# Fitting a nanobody to a bacterial YCII-related domain

How does a binder hold a surface where greasy side chains, charges and exposed backbone lie side by side? Nonpolar groups gain from being covered, but a polar group that gives up its water needs a new partner. This site, formed by helices, strands and a short loop of a bacterial YCII-related domain-containing protein, poses both problems to a 120-residue nanobody.

Target sequence: MKTVVIGESSGASMETIMSIYPRHKAVLDKYIESGEVIGVGPFADRGNMAIFKTRAAAEQFVKEDPFILEGMVKSFVIRDWMDEMLPG

Starting nanobody: QVQLQESGGGLVQPGGSLRLSCAASGFTFSSAYMYWVRQAPEKGLEWVSTINPDGSTIYYKDSVKGRFTVSRDNAKNTLYLQMNSLKPEDAAQYYCAALLITEYGGKHYRGQGTQVTVSS

Predicted structure:
Amino acid sequence: MKTVVIGESSGASMETIMSIYPRHKAVLDKYIESGEVIGVGPFADRGNMAIFKTRAAAEQFVKEDPFILEGMVKSFVIRDWMDEMLPG
Amino acid sequence: QVQLQESGGGLVQPGGSLRLSCAASGFTFSSAYMYWVRQAPEKGLEWVSTINPDGSTIYYKDSVKGRFTVSRDNAKNTLYLQMNSLKPEDAAQYYCAALLITEYGGKHYRGQGTQVTVSS
Repeated sequence: MKTVVIGESSGASMETIMSIYPRHKAVLDKYIESGEVIGVGPFADRGNMAIFKTRAAAEQFVKEDPFILEGMVKSFVIRDWMDEMLPG
Repeated sequence: QVQLQESGGGLVQPGGSLRLSCAASGFTFSSAYMYWVRQAPEKGLEWVSTINPDGSTIYYKDSVKGRFTVSRDNAKNTLYLQMNSLKPEDAAQYYCAALLITEYGGKHYRGQGTQVTVSS
């Protein structure tokens, strides 16, 4: 099982997003180094998704991420994904 | 339904002080991340400060650190912003905002705002 966070953009300007990005990356890097985050990135059209090994990690991340805490993400969902990770 | 009502705005001279209040209802205030954003004419919304549910963790925009203090009174469902040493660039409509996080996700809410004007 994995836990997925799917966020919707607030429509903030690219200037605002880029000004926050270094702090967002610093938070995210903690989860990358611990192996708790498996994948992250924006959707091709809008919004973003992050995949965590555990629900606890996802729930902690949403309480630390400056994009979320500063209102740059309009809303997000946290869902448990009963995944089957297949080769290739 | 979520309601956020700001008050305490007004006209102040540079170097002056104002205290904003935000009365909240329609949700469990003590479980919410509360924050302030502001909007000056011709600008987008600018984040000012965030305070976690029990008040133990607080974040400030760099330009307001040491001058602004956010606080909350969970018994009164009220968020505060003490603004000292006000500068012309602080003039804006100030909005109280809430981030409500549940096991299913999170959603933001924002009030109607209160105007802060800084002029001599």

All structures and binding changes here are computed, not measured in a laboratory. Numbering is sequential along each chain and follows no antibody scheme. Each round mutates the working design, the highest ranked so far, in its binding loops, CDR1 to CDR3.

## Tyr104→Asn

In CDR3, Tyr104 forms a backbone-to-backbone hydrogen bond with the target's Ile78. Does it matter if its side chain becomes asparagine?

The variant ranks lower, and no reliable pose emerges. Asparagine offers the same backbone groups, so the ring may contribute something that the bond alone does not reveal.

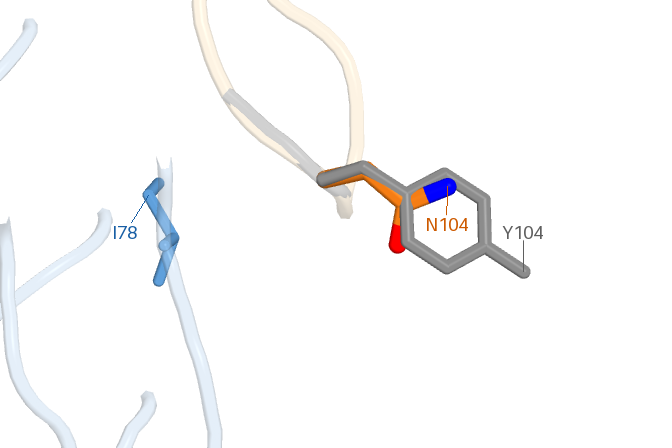
Tyr104→Asn beside target Ile78, with the old side chain gray, the new one orange and the target blue. Here and below, any dashes link polar atoms that lie close in one sampled model; a bond that most other predictions lack is treated as absent in the text.

## Tyr33→Phe + Glu103→Trp + Gly106→Trp + Lys107→Ser

CDR1's Tyr33 rests against target Lys63 and Leu69. In CDR3, Glu103 has a backbone hydrogen bond to target Arg55, Gly106 pairs backbones with target Phe76, and Lys107 grazes target Lys74 and Ser75. What happens when this set becomes more aromatic and less charged?

Predicted binding is weaker, and the placement is uncertain. Tryptophan at 106 may crowd the paired backbones, though any of the four mutations could be responsible.

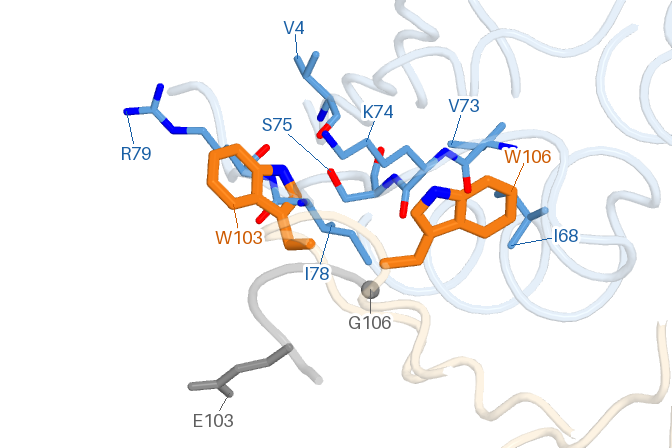
Glu103→Trp and Gly106→Trp, overlaid on the working design's pose near target Lys74, Ser75, Ile78 and Arg79.

## Tyr59→Arg + Gly105→Asp + Gly106→Asn + Lys107→Arg

CDR2's Tyr59 brushes target Leu69. On either side of the backbone-paired Gly106, the binder's Gly105 skims target Phe76, Val77 and Ile78, and its Lys107 skims target Lys74 and Ser75. Can new polar side chains make more of these contacts?

This design ranks far lower and has no dependable pose. Glycine permits backbone angles that other residues resist, so replacing two together might distort CDR3.

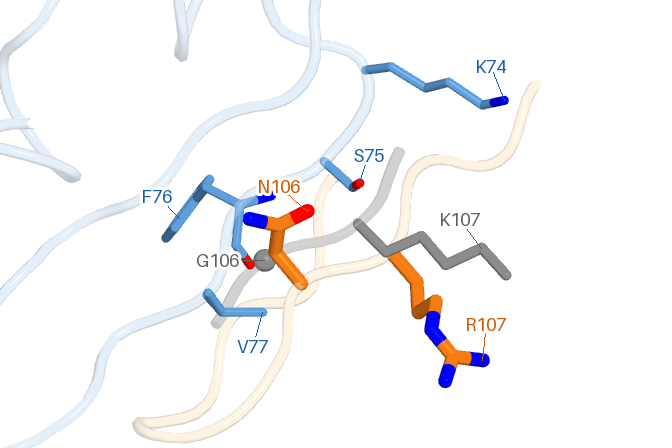
Lys107→Arg and Gly106→Asn, superimposed on the working design's pose along target Lys74 to Val77.

## Tyr35→Phe + Tyr59→Phe + Gly105→Ala + His108→Tyr

CDR1's Tyr35 lies against target Gly71, while the binder's Tyr59 and Gly105 make glancing contacts. CDR3's His108 hydrogen-bonds to the backbone of target Ile68 and Val73 and leans on target Lys74. How do four fairly conservative mutations fare?

They leave predicted binding much weaker, with the complex poorly defined. Tyrosine cannot reproduce histidine's hydrogen-bonding geometry, which is one possible cause among several.

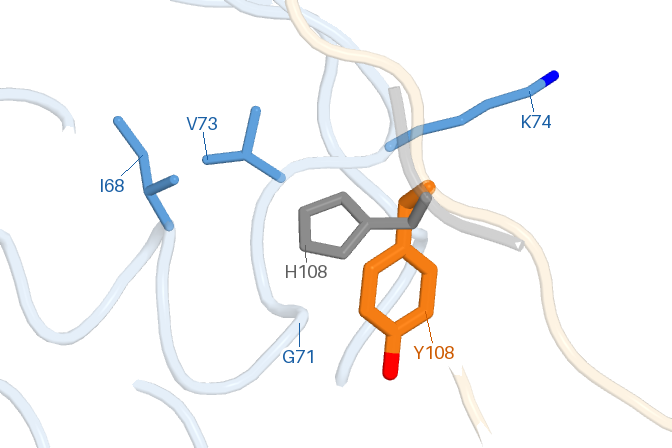
His108→Tyr among target Ile68, Gly71, Val73 and Lys74.

## Tyr33→Gln + Tyr59→Asp + Glu103→Tyr + Gly106→Tyr

The binder's Tyr33 and, faintly, Tyr59 touch the target helix at Leu69, while Glu103 and Gly106 have backbone bonds with target Arg55 and Phe76. What if the rings move from the first pair of positions to the second?

The ranking falls far lower. No pose is trustworthy, but uncovering the target's leucine and crowding its strand are both plausible costs.

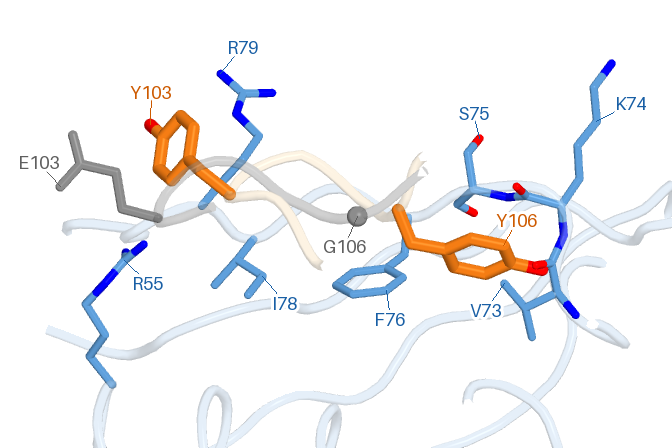
Glu103→Tyr and Gly106→Tyr, laid onto the working design's pose near target Arg55, Phe76 and Ile78.

## Leu99→Met

Leu99 in CDR3 only just reaches target Ile68, Leu69 and Phe76. Would a longer, more flexible methionine suit this nonpolar patch?

Methionine ranks lower and yields no convincing pose. Branched leucine may support the loop better, although such faint contacts cannot explain the result.

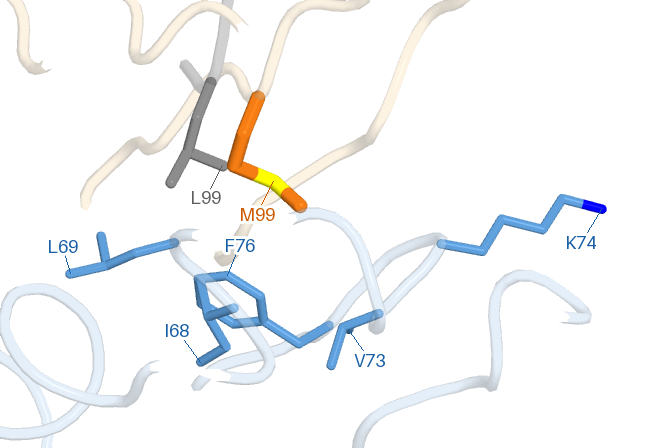
Leu99→Met facing target Ile68, Leu69 and Phe76.

## Thr102→Val

CDR3's Thr102 has only marginal contact with target Ile78. What follows when valine keeps its shape but exchanges the hydroxyl for a methyl?

Predicted binding weakens, and the nanobody cannot be placed with confidence. The similar shapes suggest that the hydroxyl matters, perhaps by facing water or steadying the loop.

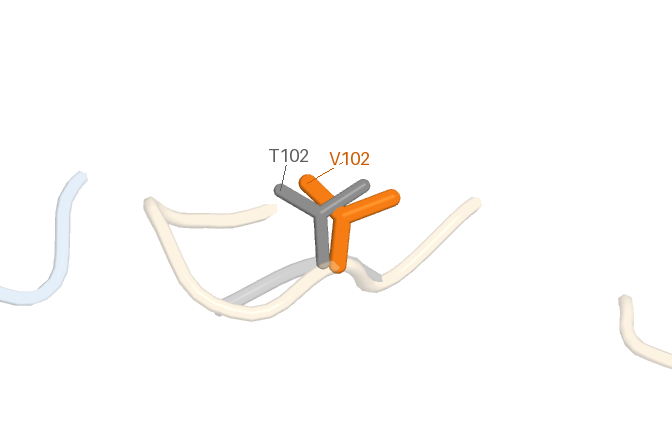
Thr102→Val, with no target residue near enough to draw.

## His108→Phe

The binder's His108 bonds to the backbone of target Ile68 and Val73 and lies against Lys74. Can phenylalanine, another flat ring, take its place?

The variant ranks lower, with its pose in doubt. A likely difficulty is that phenylalanine keeps a ring's bulk without the nitrogens that form hydrogen bonds.

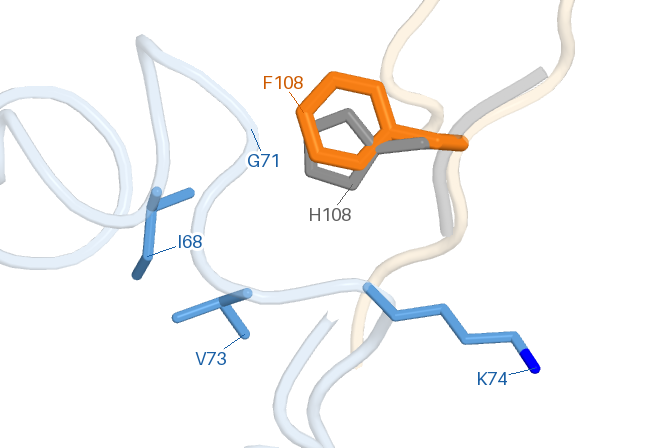
His108→Phe beside target Ile68, Gly71, Val73 and Lys74.

## Tyr35→His

The binder's Tyr35 covers Gly71 in the target's loop. How does a smaller, more polar ring do there?

Predicted binding is far weaker. The new contacts are uncertain, but histidine may supply too little nonpolar surface. The working design is still the starting nanobody.

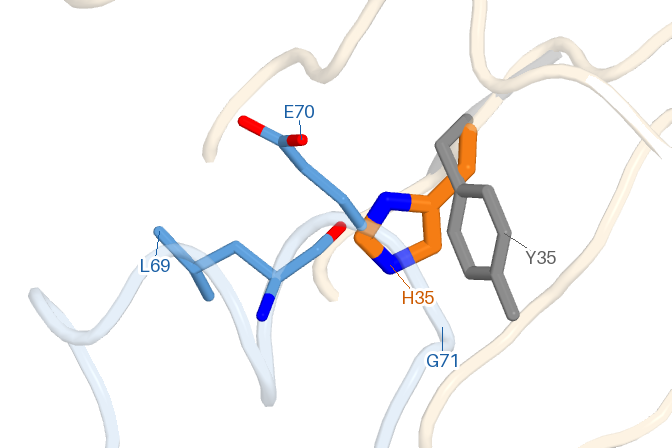
Tyr35→His, overlaid on the working design's pose near target Leu69, Glu70 and Gly71.

## Glu103→Lys

The binder's Glu103 has a backbone hydrogen bond to the positively charged target Arg55. What does reversing the glutamate's charge do?

Lysine ranks higher and is carried forward in the working design. The backbone bond persists, so the contacts do not explain the gain. Target Glu59 is also nearby, and lysine may suit that negative charge enough to offset any repulsion from the arginine.

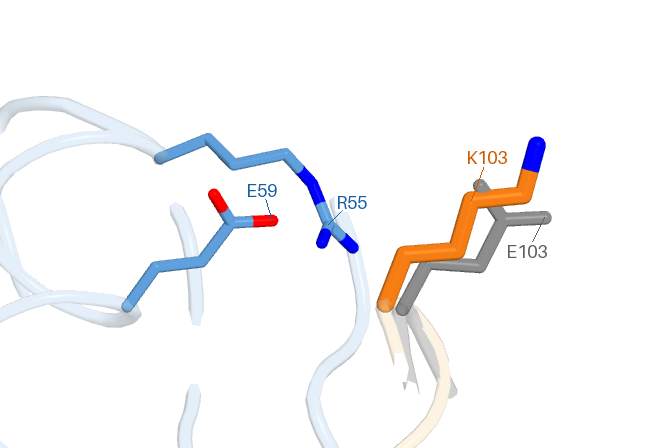
Glu103→Lys near target Arg55 and Glu59.

## Tyr104→Asn, beside Lys103

The binder's Tyr104 still pairs its backbone with target Ile78. With lysine now next door, is asparagine received differently?

It ranks far lower than the working design. This time the modelled complex shows Asn104 keeping the bond to Ile78. The loss therefore seems to involve the side chain, perhaps through the ring's influence on this version of the loop.

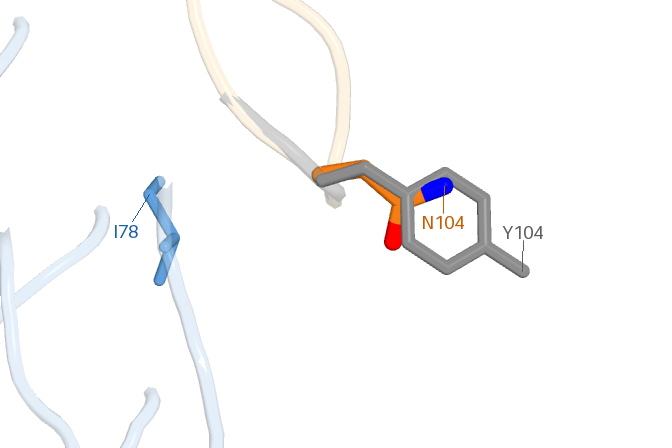
Tyr104→Asn next to target Ile78.

## Tyr35→Glu + Thr50→Ala + Tyr59→Arg + Gly106→Asn

CDR2's Thr50 hydrogen-bonds to the backbone of target Leu69, a residue that the binder's Tyr59 also brushes. The binder's Tyr35 and Gly106 meet target Gly71 and Phe76, respectively. What comes of altering all three loops?

Much weaker binding is predicted, without a credible pose. Alanine lacks threonine's hydroxyl, and the new glutamate could repel target Glu70, but neither effect is isolated.

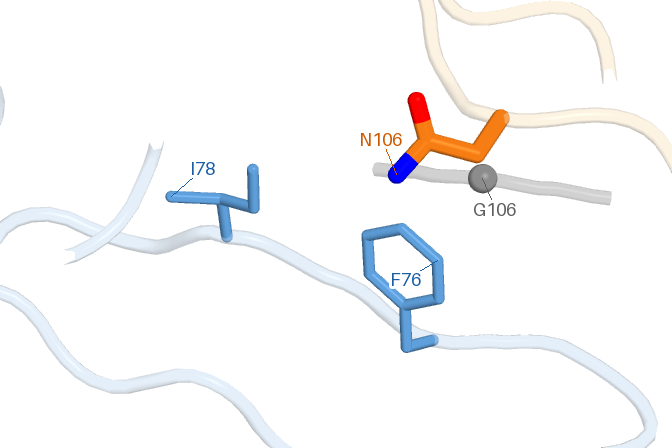
Gly106→Asn, superimposed on the working design's pose near target Phe76 and Ile78.

## His108→Val

The binder's His108 still bridges the backbone of target Ile68 and Val73. Would valine, which is small and favors strands, serve here?

The design ranks far lower. Val108 lies against target Lys74 and pairs backbones with it, but histidine's bonds are gone. Elsewhere, binder Tyr35 gains contact with target Leu69, and binder Ile101 loses target Val62. In this setting, the new bond apparently fails to repay the losses.

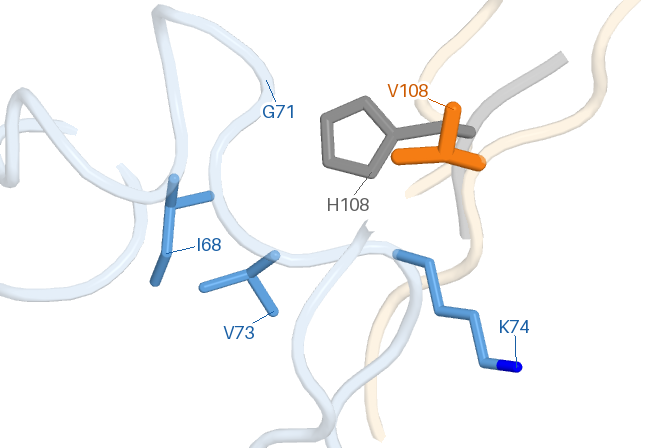
His108→Val among target Ile68, Gly71, Val73 and Lys74.

## Thr102→Met

The binder's Thr102 hardly reaches target Ile78. Could methionine make use of its extra length?

Predicted binding becomes far weaker, and the pose is unresolved. As with valine, a nonpolar replacement fares poorly, suggesting a role for threonine's polarity beyond direct contact.

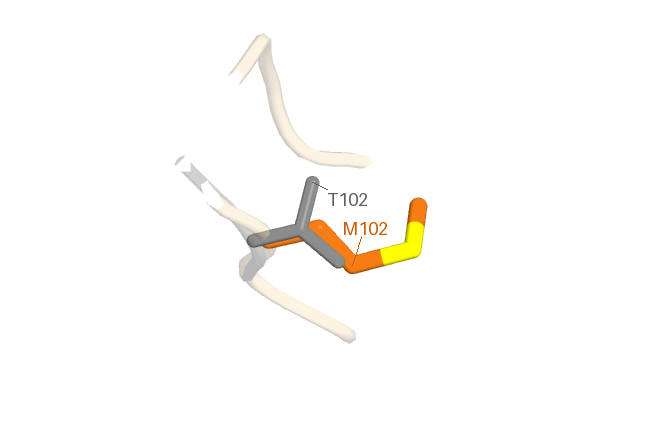
Thr102→Met, with no target residue close enough to appear.

## His108→Leu

Leucine is nearer to histidine in size than valine is. How does it fare in place of the binder's His108, with its bonds to target Ile68 and Val73?

Leucine ranks far lower and gives no clear placement. Filling the space probably cannot make up for the missing hydrogen bonds.

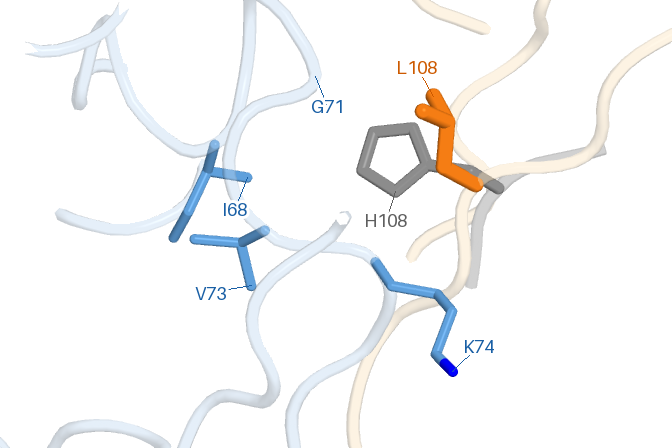
His108→Leu beside target Ile68, Gly71, Val73 and Lys74.

## Tyr33→Phe + Leu99→Gly + Thr102→Asp + Gly105→Arg

In the working design, Tyr33 contacts target Lys63 and Leu69, and Leu99 now sits against target Ile68. The binder's Thr102 and Gly105 graze the target strand around Ile78. What results from trimming the first two and charging the others?

Predicted binding is much weaker, with no secure pose. Glycine at 99 could leave a cavity and loosen CDR3, though the other mutations may share the cost.

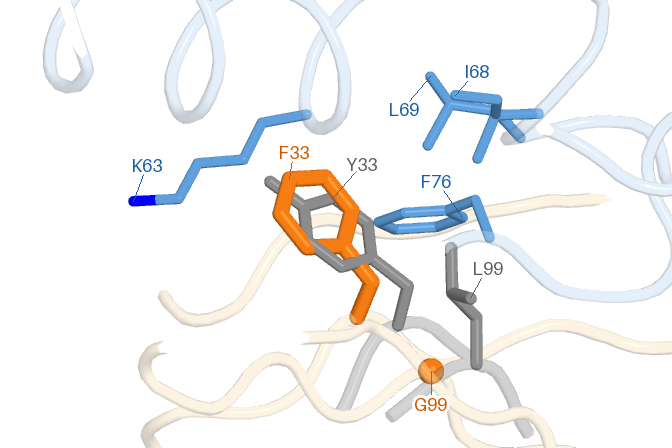
Tyr33→Phe and Leu99→Gly near target Lys63, Ile68, Leu69 and Phe76.

## Tyr35→Ile + Tyr104→Asn + Gly105→Arg + His108→Val

The binder's Tyr35 covers target Gly71, Tyr104 pairs with target Ile78, Gly105 skims target Phe76 to Ile78, and His108 bonds to target Ile68 and Val73. What happens when three rings go and an arginine arrives?

The combination ranks far higher and becomes the working design. Ile35 rests on target Glu70, and Arg105 on target Val77. Asn104 keeps the backbone bond to Ile78 and adds a hydrogen bond to target Arg55, while Val108 pairs backbones with target Lys74.

Elsewhere, framework Leu45 gains a backbone hydrogen bond to target Thr16, and the binder's Lys103 and Lys107 settle against target Arg55 and Ser75, respectively. Binder Ile101 loses target Val62.

Asn104 and Val108 each ranked far lower when added alone to the same design, so their effects appear to depend on context. The four mutations may together seat CDR3 more snugly along the target strand, but none can take individual credit.

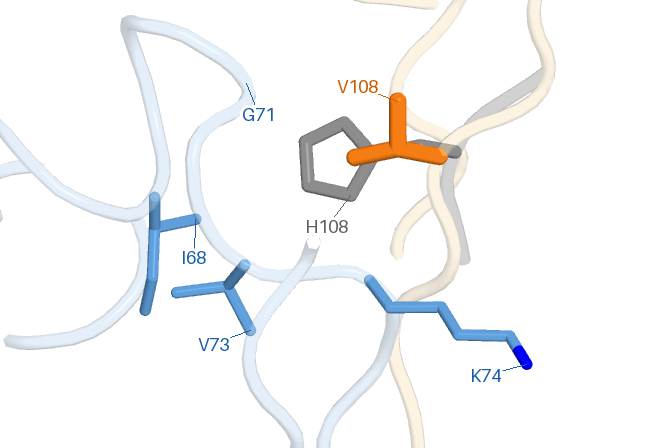
His108→Val near target Ile68, Gly71, Val73 and Lys74.

## Tyr35→Ile + Glu103→Lys + Tyr104→Asn + Gly105→Arg + His108→Val

The best design overall carries these five mutations. It ranks far higher than the start, and its interface is predicted with moderate confidence.

Final sequence: QVQLQESGGGLVQPGGSLRLSCAASGFTFSSAYMIWVRQAPEKGLEWVSTINPDGSTIYYKDSVKGRFTVSRDNAKNTLYLQMNSLKPEDAAQYYCAALLITKNRGKVYRGQGTQVTVSS

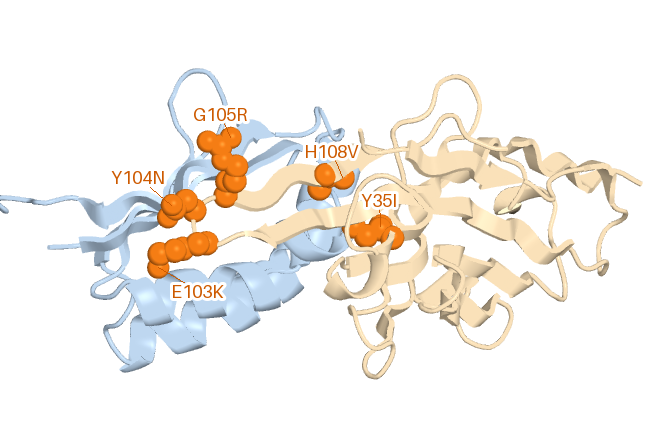
The whole final complex, with the target pale blue, the binder pale orange and the side chains that differ from the start as orange spheres.

## What does this target want from a binder?

The predictions favor a CDR3 that runs along the target's strand, with binder positions 104, 106 and 108 pairing backbones with target Ile78, Phe76 and Lys74. Lysine is preferred to glutamate at 103. Isoleucine at 35, a hydrogen-bonding asparagine at 104, a long arginine at 105 and a compact valine at 108 are favored as a set.

Around that strand, the favored design covers nonpolar surface with aromatic and aliphatic side chains. Its Tyr33, Tyr59 and Leu99 gather on target Leu69, with Leu99 also reaching Ile68, and its Ile101 meets target Phe76. Framework Trp47 joins Ile35 against target Glu70, and the binder's small, polar Thr50 bonds to the backbone of target Leu69.

The predictions discourage nonpolar replacements for the binder's Thr102, methionine at 99, histidine at 35, and lone mutations that swap Tyr104 for asparagine or His108 for a nonpolar residue. Glycine looks safest at 106, although it is only ever replaced alongside other residues. A mutation that weakens predicted binding alone can still belong to a favored combination, so side chains along this strand are best judged together.